Q: An exposed phenylalanine, set among more aromatic rings and scattered charges, marks this site on a bacterial pentapeptide repeat-containing protein.

The target is: MTPEECLAAHARGEPLADLDLAFIDLTGAELAGADLSDTTLTAAHLEGAHLAEANLAGCFAAEVYLEGARLRRVRAEGGFFQRARLVRVDLAEAVLVDCDLAGADLSQADLTGADLTGATLVDADLSGARLAGARLAGAILRGANLAGADLTGADLTGCDLRKVNIRGARFEGATTDGVLFYGTPPWGGPADSRDWREARPESGED

The starting 70-residue minibinder is: MTIEEKIAIVQEYIADIHAWFRRRRELFREAIRRDDENSSDVGPDSPASQAMLRAEVALQRILAELEQEQ

Backbone model:
């Protein structure tokens, strides 16, 4: 399916679900509200695309290019976005429950109010991201970069933040019950959170 | 083998890889719940997960080339 065929189908109100759109060039495409559920978007080009309120649930979008895209309030439950390029994306109020975002570049993304419950963000770059009020309950951020991120008011209940870079991150008002973290947490909880999991601090002599 | 037959074979391998990732995600979550020191063996940063991701990308490239020949 060509980019022109995709846009024409969407303009007619036809779903783009269950398609193979790997490597497709949809740069800047007008796809607001599109049904892209269960579609393969591997390494597709969607830079600057308009995808507000689109359905990306269950999609396979490994290494997708989404820099600067507008994804406000998208639904992407269970989607795979491993190593996706999401620099400066607008994901405000997006539903990203149970997503795999491992190794994704979300630097400077707007994730304000997004639902990342249960998401996998291992080794993701969230430097400078806006996560104010985001829901990250049970999310796994092991090895992620949160340098300079805004997590004010975020729900971090039960998050795995071990090996996370938190330099300059803001945590005012965040819920941190049960967070796994090595060392002294910036939100004032106990070091290493040992009583939560009975875990020992990683090389605590540092 | 026809182009259509090659396309069907490549599509089947891609579907198998996607199913493998769905199962791997569940395994990783279970390992994290157990606070298992082996969680990195099944995690997305594991060598197996990275190799499967590279395989998926490569097969998608092959599929795109085959579809252009139709």
């Amino acid at each position: 399916m060509t980019p022109e065929e995709c846009l024409a189908a969407h303009a007619r109100g036809e779903p783009l679900a269950d398609l193979d759109l790997a490597f497709i060039d949809l740069t800047g495409a007008e796809l607001a509200g599109a049904d892209l559920s269960d579609t393969t978007l591997t390494a597709a080009h969607l830079e600057g695309a308009h995808l507000a309120e689109a359905n990306l649930a269950g999609c396979f979008a490994a290494e997708v290019y989404l820099e600067g895209a507008r994804l406000r309030r998208v639904r992407a439950e269970g989607g795979f976005f491993q190593r996706a390029r999401l620099v400066r994306v607008d994901l405000a109020e997006a539903v990203l429950v149970d997503c795999d975002l491992a190794g994704a570049d979300l630097s400077q993304a707007d994730l304000t109010g997004a639902d990342l419950t249960g998401a996998t963000l291992v080794d993701a770059d969230l430097s400078g991201a806006r996560l104010a009020g985001a829901r990250l309950a049970g999310a796994i951020l092991r090895g992620a970069n949160l340098a300079g991120a805004d997590l004010t008011g975020a729900d971090l209940t039960g998050c795995d933040l071990r090996k996370v870079n938190i330099r300059g991150a803001r945590f005012e008002g965040a819920t941190t019950d049960g967070v796994l973290f090595y060392g002294t947490p910036p939100w004032g909880g106990p070091a290493d959170s040992r009583d939560w999991r009975e875990a020992r601090p990683e090389s605590g002599e540092d | 083998m026809t182009i259509e037959e090659k396309i069907a074979i490549v599509q089947e391998y891609i579907a198998d890889i996607h199913a493998w990732f769905r199962r791997r995600r569940e395994l990783f979550r279970e390992a994290i719940r157990r606070d298992d020191e082996n969680s990195s063996d099944v995690g997305p940063d594991s060598p197996a997960s990275q190799a499967m991701l590279r395989a998926e990308v490569a097969l998608q490239r092959i599929l795109a080339e085959l579809e252009q020949e139709q």

What are the answers based on?

A: Structures and effects on binding all come from computed predictions, not measurements. Each step swaps binder residues in the best design so far and is compared with it.

Q: Tell me plainly whether R25H in helix 1, with E56T in helix 2, helps or harms binding.

A: The pair is predicted to harm it. Arg25 hydrogen-bonds to the target's backbone at Gly78 and Asp98; the shorter histidine keeps the Asp98 bond but loses Gly78. Thr56 gives up glutamate's hold on target Thr42 and Phe60. Either loss could be responsible, and neither swap stays.

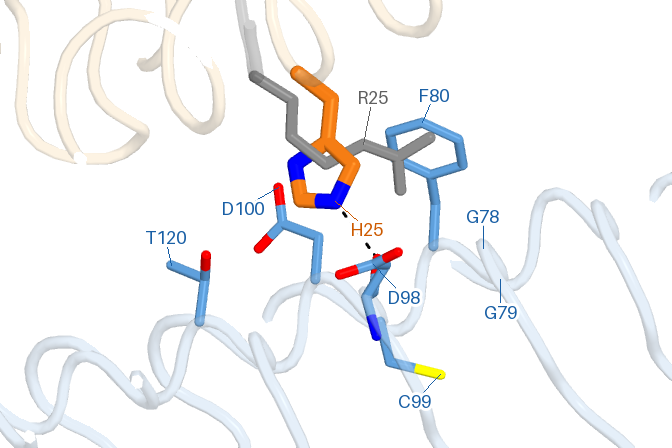
R25H near target Gly78, Phe80 and Asp98, with the old side chain gray, the new one orange and target residues blue. In every panel, a dashed line is a polar contact in that particular model; the text follows the consensus of the predictions, so the two can differ.

Q: In the model, does Q60T in helix 2 tighten or loosen the complex?

A: It tightens the modelled complex and is kept. Threonine still rests on target Ala22 and Thr42, though no longer on Phe23, while binder Gln11 and Leu63 now reach target Asp20. A smaller side chain may let the helices settle closer.

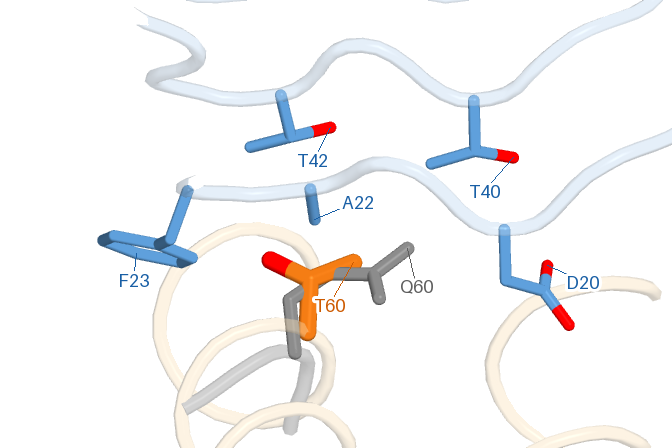
Q60T beside target Ala22, Phe23 and Thr42.

Q: Does P44T, in the binder's loop, impair binding?

A: Yes, predicted binding is badly impaired. Proline lies against target Ala102, Thr120 and Val122, whereas threonine touches only Asp100, and binder Phe28 loses Val122 too. The rigid ring probably both covers this patch and shapes the loop.

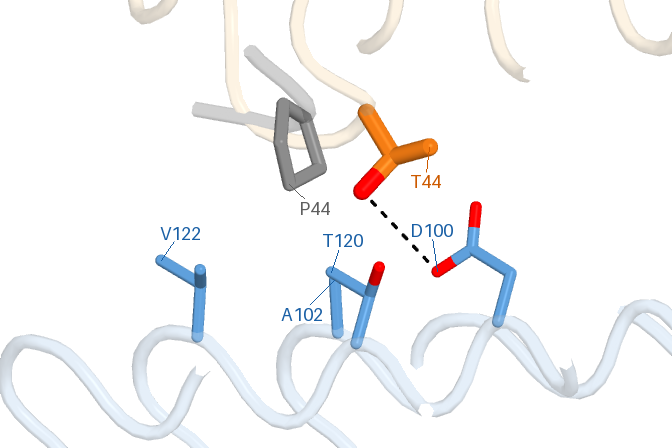
P44T with target Asp100, Ala102, Thr120 and Val122.

Q: Does F21I in helix 1 improve binding, or is it a liability?

A: It's a predicted liability. Both side chains meet target Phe60 and Phe80, but a flat ring probably fits those rings better than branched isoleucine does. Binder Arg29 also loses a hydrogen bond to the target's Gly118 backbone.

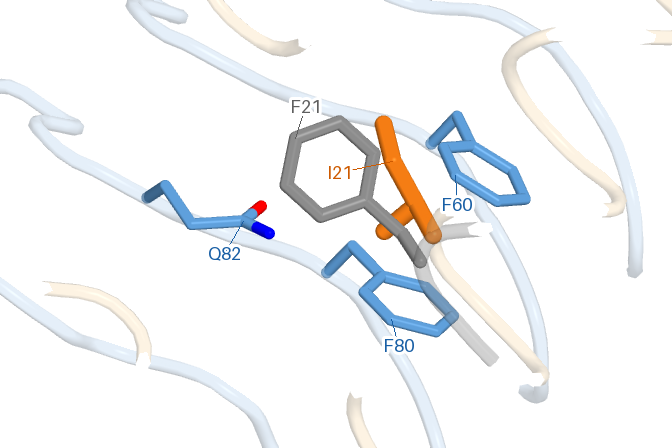
F21I facing target Phe60 and Phe80.

Q: Would D35E in the loop likely compromise the binder's hold?

A: Unlikely; the predicted hold stays about the same. The longer acid trades a salt bridge with target Arg162 for one with Arg194, apparently an even exchange. Asp35 remains.

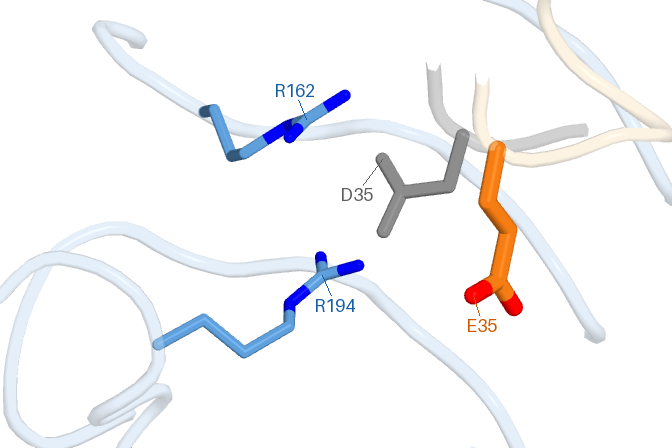
D35E near target Arg162 and Arg194.

Q: Does E67K, near the end of helix 2, help or harm?

A: It helps predicted binding and is carried forward. Glutamate puts a negative charge beside target Asp20, and lysine turns that likely repulsion into a salt bridge.

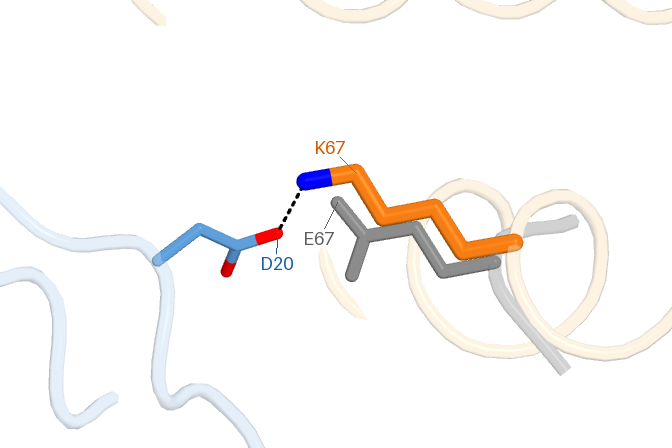
E67K opposite target Asp20.

Q: Does T60Q, restoring glutamine in helix 2, tighten or loosen the complex?

A: It loosens the modelled complex. Both residues touch target Ala22 and Thr42, so the contacts don't explain it. Still, threonine is favored with either charge at binder position 67, and it stays.

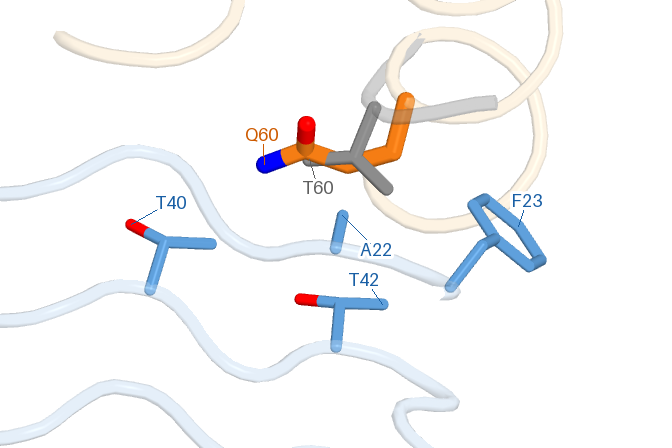
T60Q next to target Ala22 and Thr42.

Q: Does R29L in helix 1 impair binding?

A: Yes, severely, in the prediction. Arginine lies against target Asp98 and forms a salt bridge with it. Leucine cannot pair with an acid and only grazes target Thr120 and Ile140, which seems poor compensation.

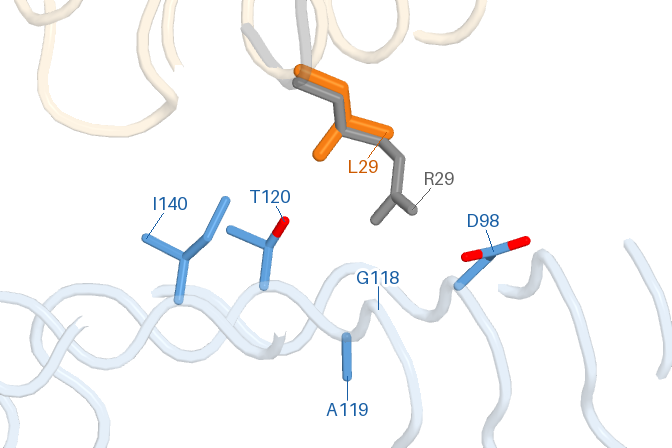
R29L with target Asp98, Thr120 and Ile140.

Q: Are R25W and F28Y together, both in helix 1, an improvement or a liability?

A: They're a large predicted liability. Tryptophan spreads across target Phe80, Asp100 and their neighbors but loses the Gly78 hydrogen bond. Tyr28 keeps target Thr120 while leaving Val122 and Ile140, and the binder's loop lets go of target Arg142 and Arg162. The added bulk may shift the helix, though this step cannot separate the swaps.

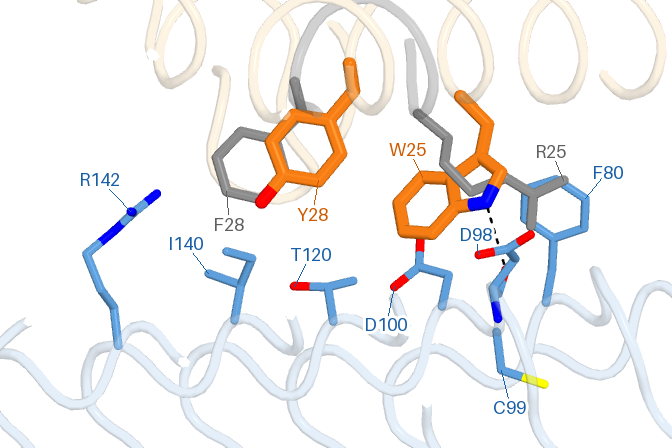
R25W and F28Y among target Phe80, Asp98, Thr120 and Ile140.

Q: Would D35T in the loop likely compromise the hold?

A: Yes, the predicted hold weakens. Uncharged threonine loses the salt bridge to target Arg162 and finds no lasting partner. Since glutamate is tolerated here, the negative charge probably matters more than the length.

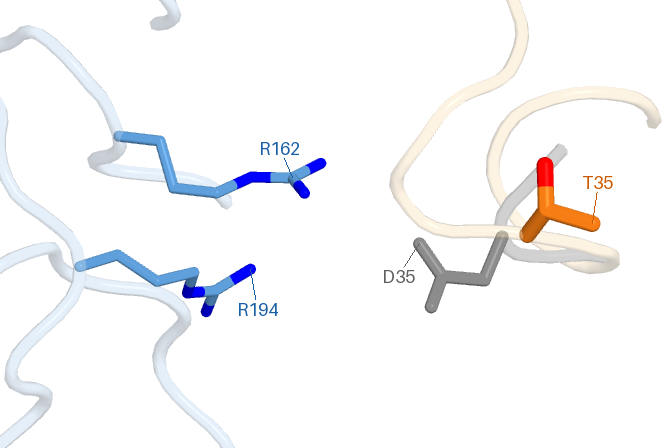
D35T near target Arg162 and Arg194.

Q: Plainly, does R29S in helix 1, with E56M in helix 2, help or harm?

A: Together they greatly harm predicted binding. Serine loses arginine's salt bridge to target Asp98. Methionine drops glutamate's hydrogen bond to target Thr42 and merely brushes Phe60 and Ala62. Losing Arg29 could be enough, judging by R29L, but each swap's share is unknown.

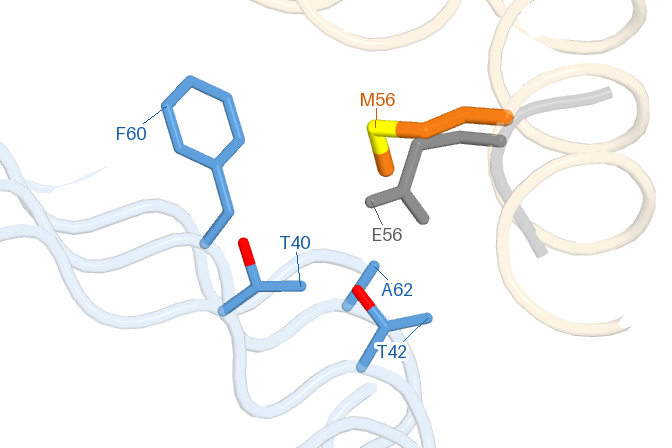
E56M beside target Thr42, Phe60 and Ala62.

Q: Does F28Y alone, in helix 1, tighten or loosen the complex?

A: Neither; modelled binding is about unchanged, so Phe28 stays. Tyrosine keeps target Ile140 but leaves Thr120 and Val122, and the loop again releases target Arg142 and Arg162. Why that costs so little is unclear. It does suggest that the earlier setback with R25W came from the tryptophan or the combination.

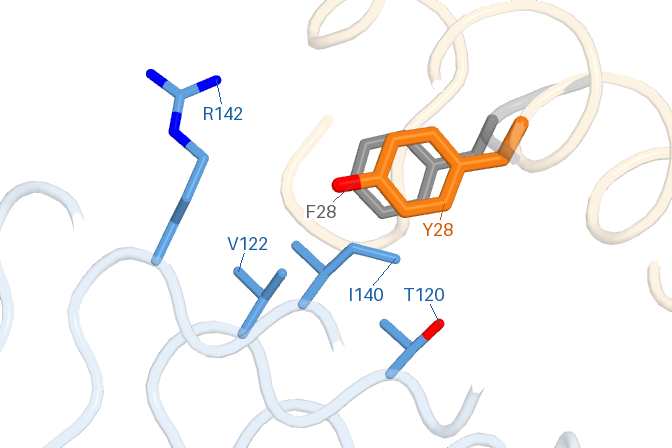
F28Y with target Thr120, Val122 and Ile140.

Q: Do Q11R and I32V, both in helix 1, impair binding?

A: No, they improve predicted binding, and both are kept. Gln11 has no steady contact at this stage, while arginine forms a salt bridge with target Asp20. Valine retains isoleucine's contact with target Ile140 and adds Asp160, and binder Ser40 gains a hydrogen bond to target Arg142. Charge pairing and a closer fit may both contribute; neither swap is tested alone.

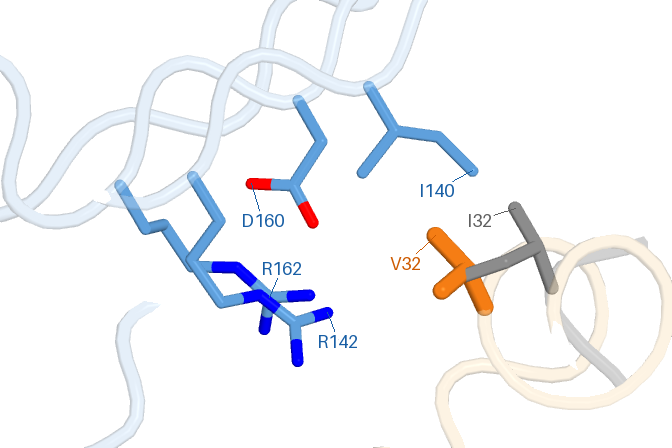
I32V near target Ile140, Arg142 and Asp160.

Q: Is F21Y in helix 1 an improvement or a liability?

A: Neither; it's neutral in the prediction, and Phe21 remains. Tyrosine likewise sits against target Phe60 and Phe80. Set beside the isoleucine result, this suggests that the ring is what counts.

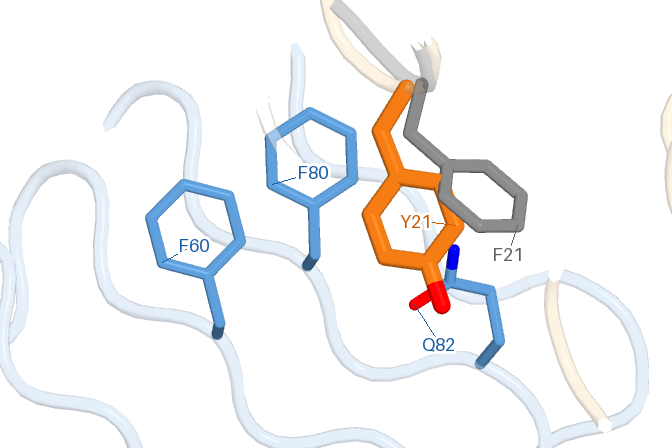
F21Y facing target Phe60 and Phe80.

Q: Would E37R in the loop likely compromise the hold?

A: Unlikely; the predicted hold hardly changes. Neither side chain has a steady contact with the target, which probably explains why reversing the charge matters so little.

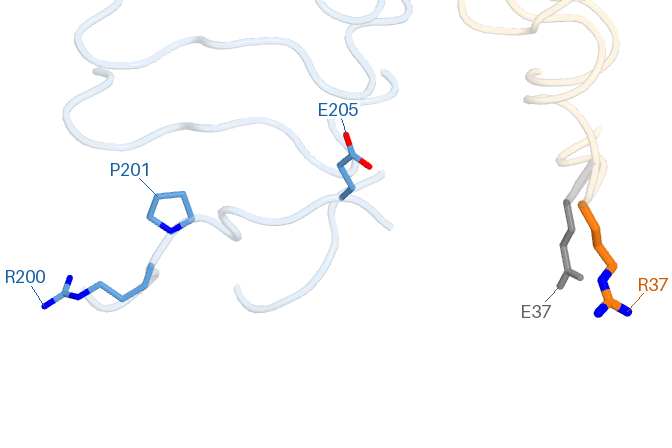
E37R with target Arg200, Pro201 and Glu205.

Q: Does E37Q, at the same loop position, help or harm?

A: Neither, really, in the model. Glutamine picks up a contact with target Trp196, but it appears too peripheral to count. Glu37 stays.

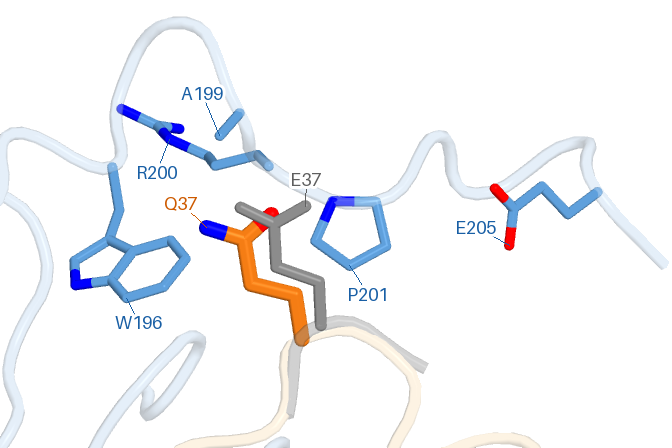
E37Q near target Trp196 and Arg200.

Q: Does F28L in helix 1 tighten or loosen the complex?

A: It loosens the modelled complex considerably. Leucine keeps target Ile140 but loses Thr120 and Val122, while binder Pro44 slips off target Thr120 and binder Ser40 loses target Arg142. Tyrosine also keeps only Ile140 yet is tolerated, so direct contacts aren't the whole explanation. An aromatic ring may help support the neighboring loop.

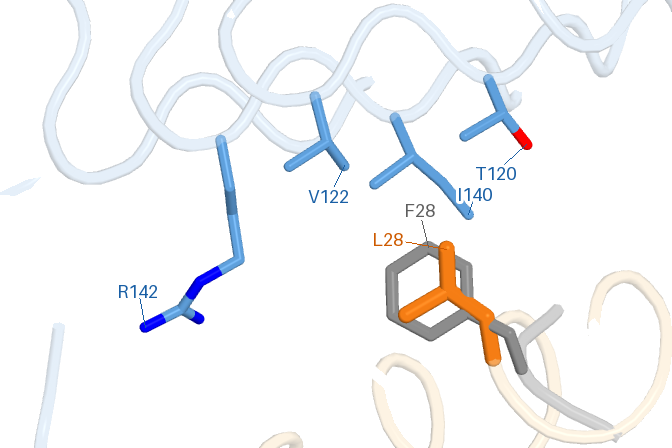
F28L with target Thr120, Val122, Ile140 and Arg142.

Q: Which design comes out best overall?

A: The one carrying Q11R, I32V, Q60T and E67K. It is predicted to bind far better than the start, with a confidently modelled interface.

Its sequence is: MTIEEKIAIVREYIADIHAWFRRRRELFREAVRRDDENSSDVGPDSPASQAMLRAEVALTRILAELKQEQ

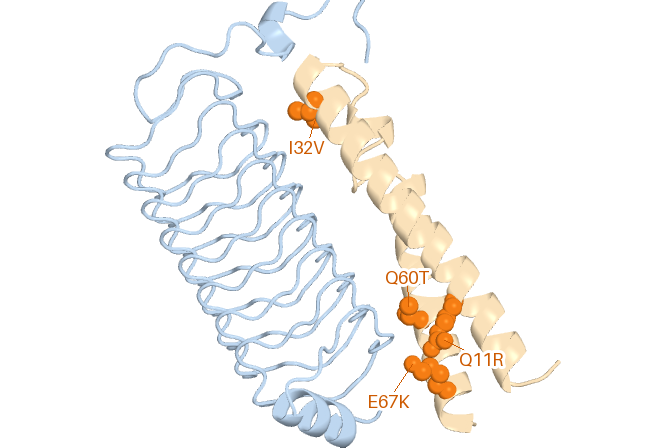
The final complex, with the target pale blue, the binder pale orange and side chains that differ from the start as orange spheres.

Q: What does this target want from a binder?

A: The predictions favor aromatic rings at binder position 21, against target Phe60 and Phe80, and at 28, over the Thr120, Val122 and Ile140 patch, with the binder's Pro44 alongside. They also favor matched charges: binder Arg29 for target Asp98, lysine at 67 for target Asp20, and an acid at 35 for target Arg162 or Arg194. At binder position 60, compact threonine is preferred to glutamine.

Binder Arg11 and Val32 are supported only as a pair. Arg25 and Glu56, which hydrogen-bond to the target, look worth keeping, though neither is changed alone. Position 37 tolerates either charge or none.

The predictions argue against aliphatic replacements for the binder's rings, losing the loop proline, stripping the charge from 29 or 35, and placing an acid beside the target's Asp20.